User: How does a nanobody grip a mostly helical surface where acidic and basic side chains lie among hydrophobic ones? The target is the HTH domain of a Desulfovibrionaceae molybdenum-binding protein.

Target sequence: MKQERFKLRLKLWIDADGENAFGPGSAALLKGVEETGSLAGAARALGMSYRAAWGRVRKIEARLGEAVLRKRGGNKAGYELTARGHAMLVAYEALFEEMDTLAQARFQELFASPESAGRVRDE

Starting nanobody, numbered sequentially rather than by an antibody scheme: QVQLVESGGGLVQAGDSLRLSCAASGRIFTLRRFGWFRQAPGKERERVASISYYSGITDYADSVKGRFTISRDNAKRTLYLQMNTLKPEDTAVYYCAAADYNGDDYWGQGTQVTVSS

Predicted complex (target, then binder):
């Protein structure tokens, strides 16, 4: 092993009343529901049990005081995001991207590293 | 657990257009952002364009603004780069890339674009 370039990793989550209300896992789960049309499908793709996936959804909804998933209409099992669920994803994405951009720029300044080739959005 | 495969590169003349495609497979909904990078011989790899996963917010390097357009088709799980008004300076290997919320990055194998005078 040799001197590898330092790499900054950022994690960002939002607490409500001292507890994690929304973070990377929540964002992935909601996007998975949107892509697969079901919570079970999203959970399977993320390597989560169905019970764990529902637990996470219930925590999000309890902290927000409103639903982020709703059943699809008609005769089918499955879920889709509510308007609140979509808004949370938009807001979380925007916050994360803005903070990551700033953090990466400061990391380069403070650690004097050559640019890492791994950043899709760099500054 | 994300794989990216580029296609659409080739040899073209200055002024021509070319569209690159990148097929994404695996757990793509864990991603936060996609991008195109390029590397010319003897130069550092540079960002060309990027697009956020959910909101579709785009960003472009100054050298390609107004000429290149990044887009994504969620249904086809495909990322595109439309490159118009190509210049010899655009000659490079172009890479499709993605990032997740854990700081992991994913790269395609690259596709060569050569723009002759």
């Amino acid at each position: 092993m040799k001197q590898e370039r330092f790499k900054l990793r950022l994690k960002l989550w939002i607490d409500a009343d001292g507890e994690n209300a929304f973070g990377p896992g929540s964002a992935a789960l909601l996007k998975g529901v949107e892509e697969t049309g079901s919570l079970a499908g999203a959970a399977r793709a993320l390597g989560m049990s169905y019970r764990a996936a529902w637990g996470r959804v219930r925590k999000i909804e309890a902290r927000l005081g409103e639903a982020v998933l709703r059943k699809r209409g008609g005769n089918k099992a499955g879920y889709e995001l509510t308007a609140r669920g979509h808004a949370m994803l938009v807001a979380y994405e925007a916050l994360f991207e803005e903070m990551d951009t700033l953090a990466q720029a400061r990391f380069q300044e403070l650690f004097a590293s050559p640019e890492s080739a791994g950043r899709v959005r760099d500054e | 657990q994300v794989q990216l495969v580029e296609s659409g590169g080739g040899l073209v003349q200055a002024g021509d257009s070319l569209r690159l495609s990148c097929a994404a497979s695996g757990r793509i909904f864990t991603l936060r952002r996609f991008g195109w990078f390029r590397q010319a011989p003897g130069k550092e790899r540079e960002r060309v364009a990027s697009i956020s996963y959910y909101s579709g917010i785009t960003d472009y390097a100054d050298s390609v603004k107004g000429r290149f357009t990044i887009s994504r088709d969620n249904a086809k799980r495909t990322l595109y780069l439309q490159m118009n008004t190509l210049k010899p300076e655009d000659t490079a290997v172009y890479y499709c890339a993605a990032a997740d919320y854990n700081g992991d990055d994913y790269w395609g194998q690259g596709t060569q674009v050569t723009v002759s005078s």

Model: It has to cover nonpolar surface while finding partners for the charges it buries. All structures and binding effects here are computed estimates, not measurements. Each mutant is compared with the baseline, the best design so far.

User: How would you describe the impact of G103L, in CDR3, on binding?

Model: Negative, by prediction. The binder's Gly103 makes a backbone hydrogen bond to target Lys7. Leucine keeps it and adds contact with target Arg9, Leu10 and Phe96, but the binder's Asp105 loses its salt bridge to Lys7. The added contact may not pay for disturbing the loop. The starting design remains the baseline.

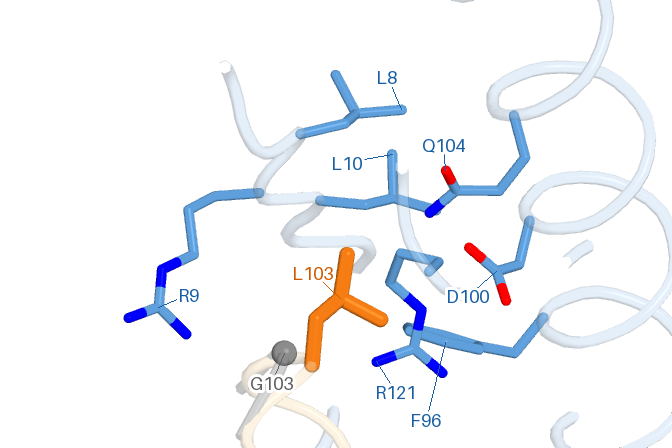
G103L near target Arg9, Leu10 and Phe96, with the old side chain gray, the new one orange and target residues blue. Throughout, dashed lines are the polar contacts of just the one model drawn; only those that persist from model to model count as bonds in the text.

User: Quick sanity check on F29S, in CDR1: gain, loss, or wash?

Model: A predicted gain. Phenylalanine lies against target Lys31, Gly32, Glu35, Ala45 and Leu46. Serine gives up most of that, but keeps the backbone hydrogen bond to Lys31 and adds a bond to the backbone of target Ala28. The binder's Ile28 now meets target Glu35. A small polar residue may let the loop settle closer to the helix. F29S joins the baseline.

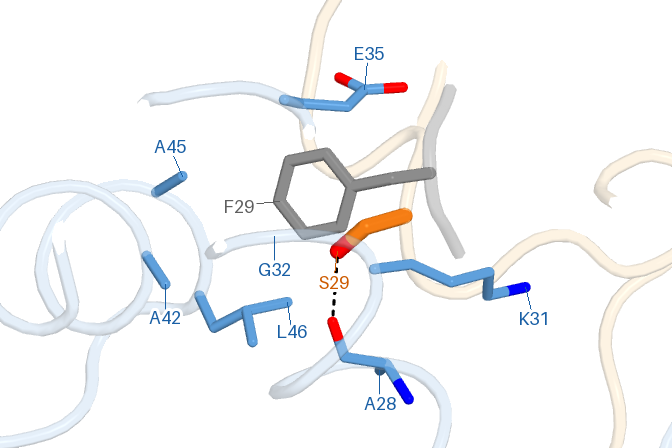
F29S with target Ala28, Lys31, Glu35 and Leu46.

User: With Ser29 in place, does the G103L mutant bind less or more avidly than the baseline?

Model: Less avidly, the prediction says. Leucine again reaches target Arg9, Leu10 and Phe96, and the binder's Asp105 again parts from target Lys7. This time the backbone bond from position 103 to Lys7 goes too. Leucine is unfavorable in both backgrounds, so glycine stays.

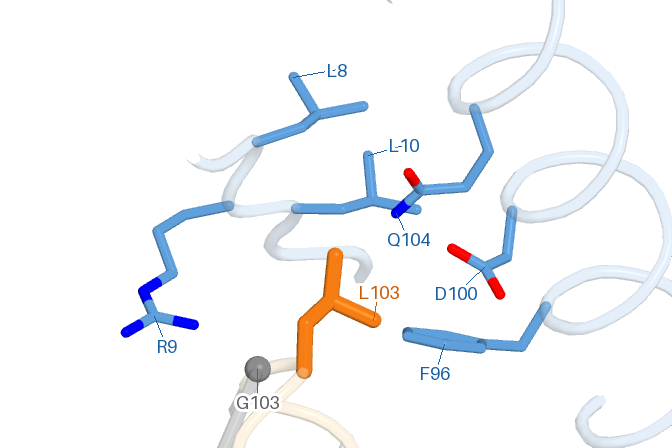
G103L in the Ser29 background, with target Arg9, Leu10 and Phe96.

User: Does S55G, in CDR2, make the association less stable?

Model: No, it is predicted to become more stable. Serine hydrogen-bonds to target Glu93 through both side chain and backbone, whereas glycine only grazes it. In exchange, the binder's Tyr54, Ile57 and Tyr101 gain contact with target Glu93, Glu97 and Ala27, respectively. Binder Tyr54 loses its bond to target His86, Ser29 its backbone bond to target Lys31, and Ile28 its contact with target Glu35. Glycine's conformational freedom may allow a better overall fit despite these losses. The baseline becomes F29S+S55G.

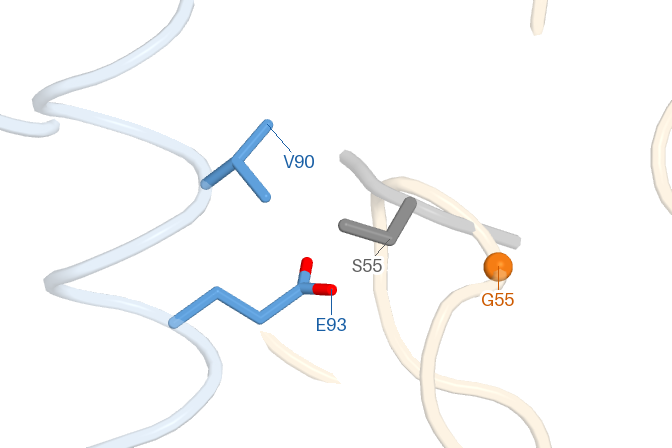
S55G beside target Val90 and Glu93.

User: Could G103Y weaken the interaction?

Model: Unlikely; it is expected to stay similar. Tyrosine trades glycine's backbone bond to target Lys7 for contact with target Arg9, Leu10, Phe96 and Asp100, hydrogen-bonding to Asp100 and the Leu10 backbone. Meanwhile, binder Tyr101 loses its hold on target Ala27 and Lys31, and binder Asn102 its backbone bond to Arg9. A large residue therefore fits, and its polar bonds may offset the disruption as leucine cannot. The baseline keeps glycine.

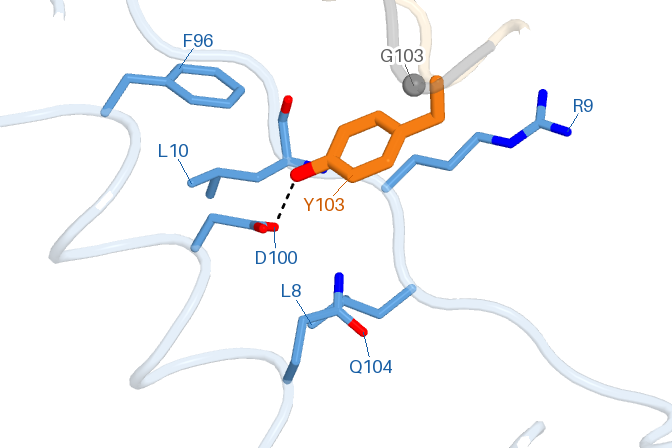
G103Y among target Arg9, Leu10, Phe96 and Asp100.

User: What is the impact of G56Y, in CDR2?

Model: Negligible, according to the prediction. Glycine only brushes target Glu93, while tyrosine rests on target Val90, and the binder's framework Arg77 gains a hydrogen bond to the backbone of target Glu35. These additions seem too peripheral to matter, and the swap is not kept.

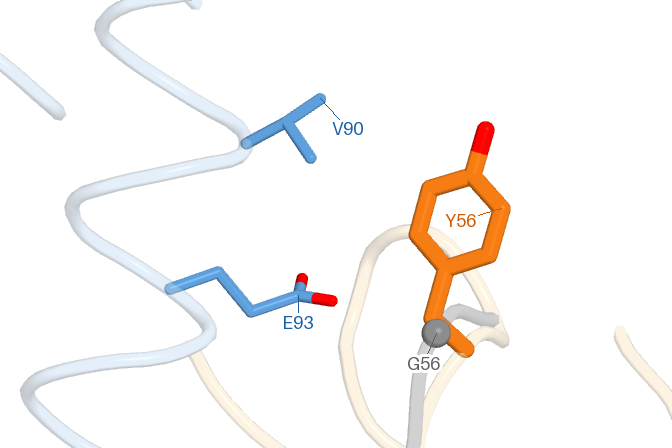
G56Y near target Val90 and Glu93.

User: And the reversal S29F: gain, loss, or wash?

Model: A computed wash. Serine's bond to the backbone of target Ala28 gives way to ring contacts with target Lys31, Gly32, Glu35 and Leu46. Binder Arg27 gains contact with target Ala45, while binder Tyr101 loses its bond to Lys31. Serine's earlier advantage does not show with Gly55 present, so it may depend on context. Ser29 stays.

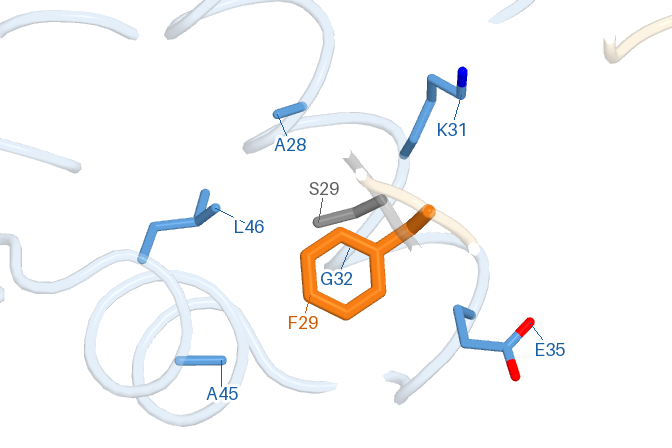
S29F with target Ala28, Lys31, Glu35 and Leu46.

User: Does the CDR3 mutant Y101P bind less or more avidly?

Model: Far less avidly, as modelled. Tyrosine spans target Pro24, Ala27, Tyr92 and Phe96 and hydrogen-bonds to target Lys31, but proline reaches only Phe96. The binder's Arg32 also loses its salt bridges to target Glu97 and Asp100 and ends up near the like-charged Lys31, while binder Ser52 loses its bond to target Glu93. The ring probably anchors the loop on this hydrophobic patch, although proline's rigid backbone could add to the damage. Tyr101 stays.

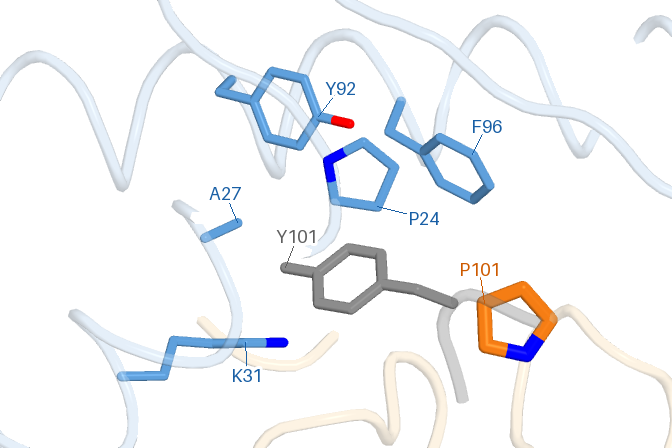
Y101P against target Pro24, Ala27, Tyr92 and Phe96.

User: Does R32Q, in CDR1, make the association less stable?

Model: Yes, much less stable in the prediction. Arginine lies against target Phe96 and forms salt bridges with target Glu97 and Asp100. Glutamine keeps the Phe96 contact but is neutral and makes neither bridge. Binder Ser52 and Tyr53 also lose their bonds to target Glu93, which binder Tyr101 picks up. This acidic stretch appears to need a positive partner, so the baseline keeps arginine.

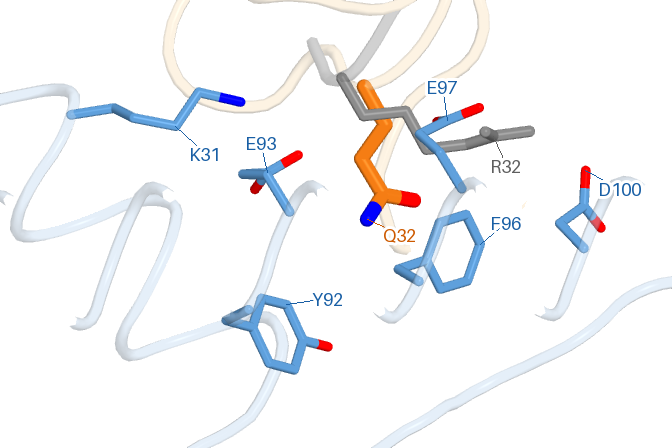
R32Q facing target Phe96, Glu97 and Asp100.

User: Could D105E, in CDR3, weaken the interaction?

Model: Unlikely; the predicted strength is about the same. Aspartate forms a salt bridge with target Lys7, and the longer glutamate hardly reaches it despite having the same charge. That bridge seems to contribute little, so its loss alone probably does not explain G103L. The baseline is unchanged.

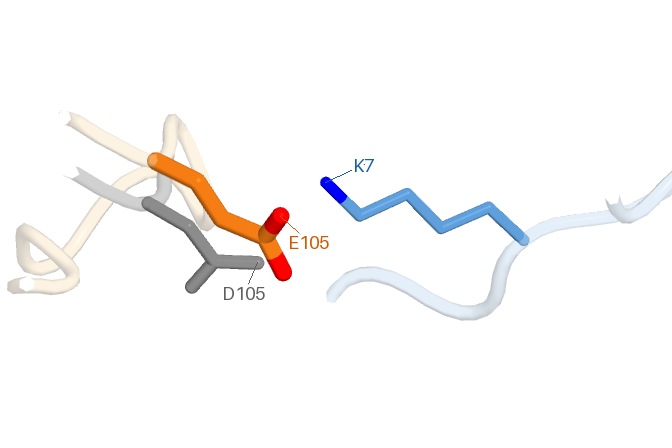
D105E next to target Lys7.

User: How would you describe the impact of R27Y, in CDR1?

Model: Negligible, most likely, on the computed evidence. Arginine only skims target Ala45, while tyrosine settles against Ala45 and target Glu35. The backbones of binder Ile28 and Ser29 gain bonds to Glu35, but Ser29 leaves target Ala28. The loop seems to exchange one comparable arrangement for another, and the swap is not kept.

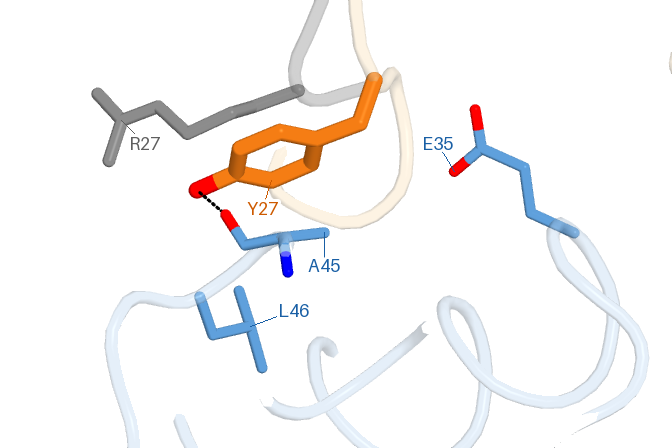
R27Y near target Glu35, Ala45 and Leu46.

User: Quick check on G56N: gain, loss, or wash?

Model: A predicted loss. Glycine's faint contact with target Glu93 becomes an equally faint one with target Ala94, and binder Ile28 gains contact with target Glu35. The contacts do not explain the drop, and bulk alone is an unlikely cause because tyrosine is tolerated here. Gly56 stays.

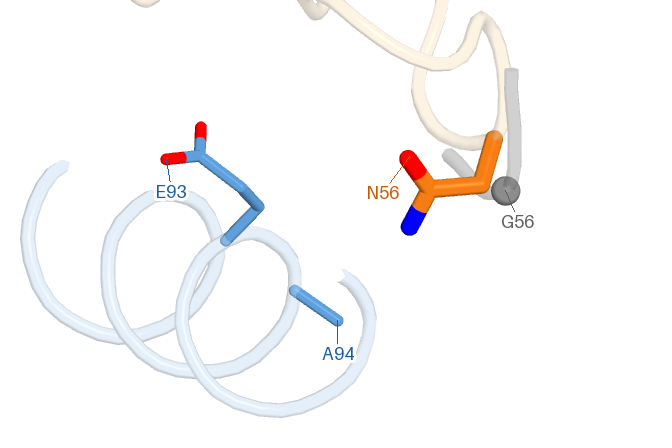
G56N beside target Glu93 and Ala94.

User: Does the R32A mutant bind less or more avidly than the baseline?

Model: It is predicted to bind far less avidly. Alanine still touches target Phe96, but the salt bridges to target Glu97 and Asp100 vanish and the nanobody shifts position. Binder Tyr54 loses contact with target Lys31, and binder Gly103 its backbone bond to target Lys7. Both glutamine and alanine keep Phe96 and fare badly, which points to arginine's charge and reach. Arg32 stays.

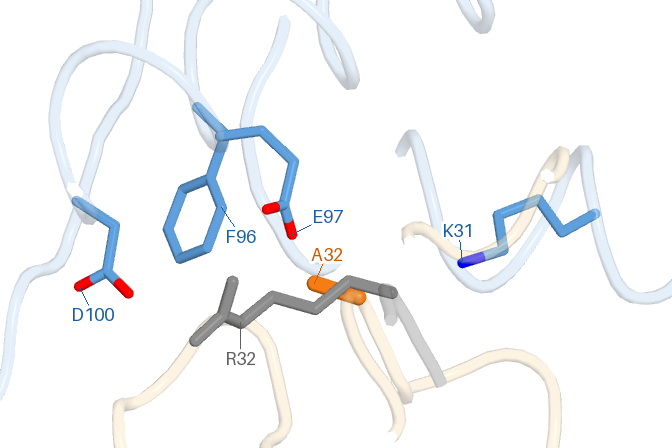
R32A with target Phe96, Glu97 and Asp100.

User: Does L31V, in CDR1, make the association less stable?

Model: No, modelled stability is about the same. The binder's Leu31 bonds to the target's Lys31 through its backbone, and valine does likewise. Binder Ser29 also regains its backbone bond to that lysine. Shortening the side chain presumably matters little because the main chain makes the contact. The baseline keeps leucine.

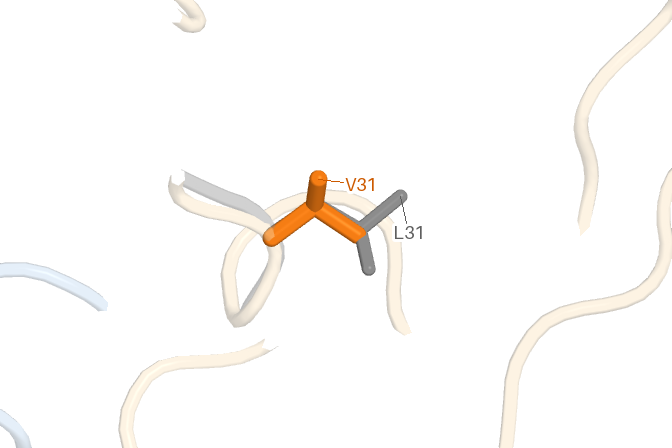
L31V, with no target residue close enough to be drawn.

User: Could S52G, in CDR2, weaken the interaction?

Model: Yes, it is predicted to weaken it. Serine touches and hydrogen-bonds to target Glu93, whereas glycine makes no lasting contact. Binder Tyr53 loses its backbone bond to Glu93, and binder Tyr54 pulls away from target Glu34 and His86. A new bond from binder Tyr101 to Glu93 apparently cannot compensate. Unlike Ser55, this serine seems to hold CDR2 in place, and it stays.

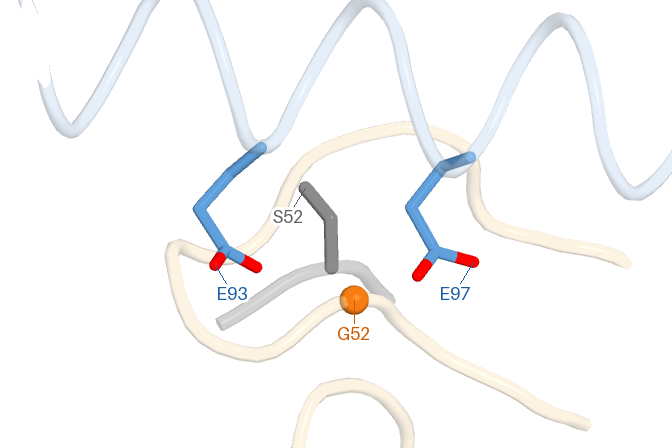
S52G near target Glu93 and Glu97.

User: What impact does L31Q have?

Model: Negligible, by prediction. Glutamine keeps the same backbone bond to target Lys31, although binder Ser29 loses a contact with target Ala28 and binder Asp105 its bridge to target Lys7. Polar and nonpolar side chains perform alike here, which fits a backbone role. The baseline is unchanged.

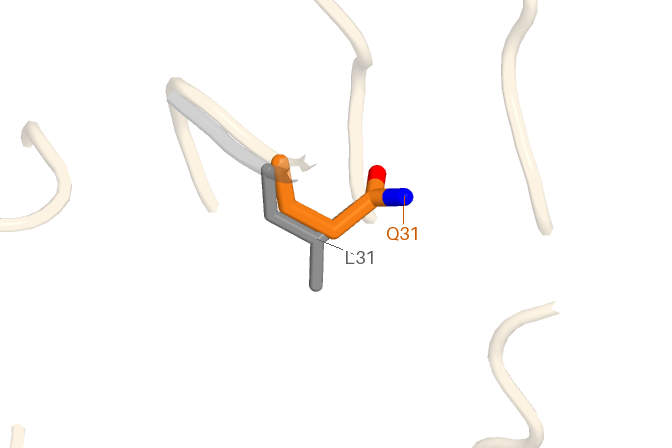
L31Q, shown without target residues because none is near enough.

User: Y54V, in CDR2: gain, loss, or wash?

Model: A large predicted loss. Tyrosine contacts target Lys31, Glu34, His86, Leu89, Val90 and Glu93, and hydrogen-bonds to Glu34. Valine keeps the backbone bond to Glu93 and much of the hydrophobic contact, but cannot reach Glu34 or His86. Binder Ser52, Ile57 and Tyr101 lose interactions too, despite new backbone bonds from Ser29 and Gly55. The site appears to need a long aromatic side chain with a polar tip, so Tyr54 stays.

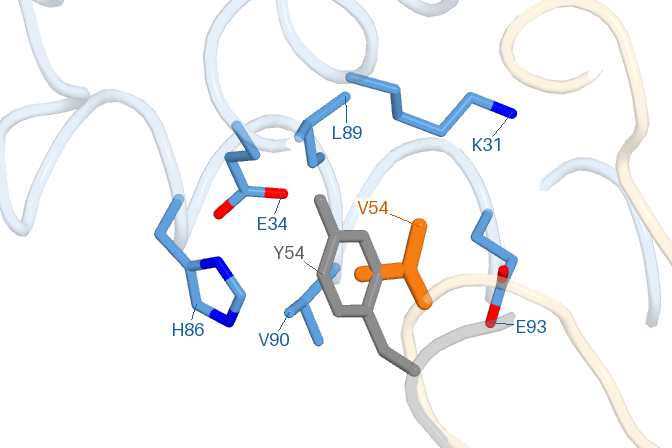
Y54V among target Lys31, Glu34, His86, Leu89 and Val90.

User: Which design comes out best overall?

Model: F29S+S55G, which is predicted to bind better than the start and has a confidently modelled interface.

Final sequence: QVQLVESGGGLVQAGDSLRLSCAASGRISTLRRFGWFRQAPGKERERVASISYYGGITDYADSVKGRFTISRDNAKRTLYLQMNTLKPEDTAVYYCAAADYNGDDYWGQGTQVTVSS

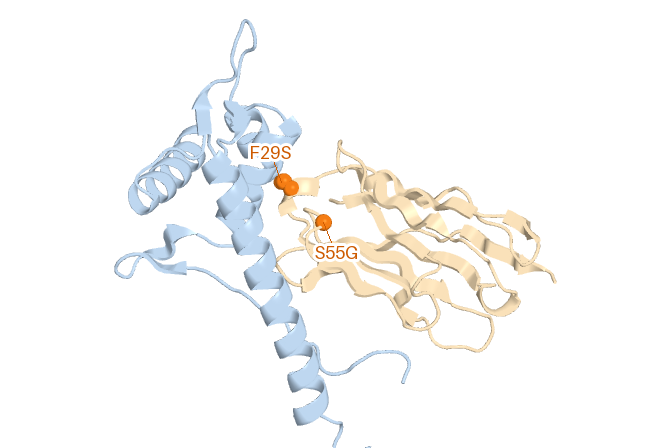
The whole final complex, with the target pale blue, the binder pale orange and the side chains that differ from the start as orange spheres.

User: What does this target want from a binder?

Model: The predictions favor an arginine at binder position 32 to pair with target Glu97 and Asp100, a tyrosine at 54 reaching from target Leu89 and Val90 to Glu34, and a tyrosine at 101 covering target Pro24, Ala27, Tyr92 and Phe96. Around target Glu93, they favor serine's hydroxyl at binder position 52 and glycine at 55. Serine suits position 29, though phenylalanine does as well once Gly55 is present.

Binder positions 27, 31 and 105 tolerate the swaps tried, and tyrosine at 56 or 103 brings extra contact without predicted benefit. The predictions argue against leucine at 103, asparagine at 56 and glycine at 52, and most strongly against removing the charge at 32 or replacing the ring at 54 or 101 with a small side chain.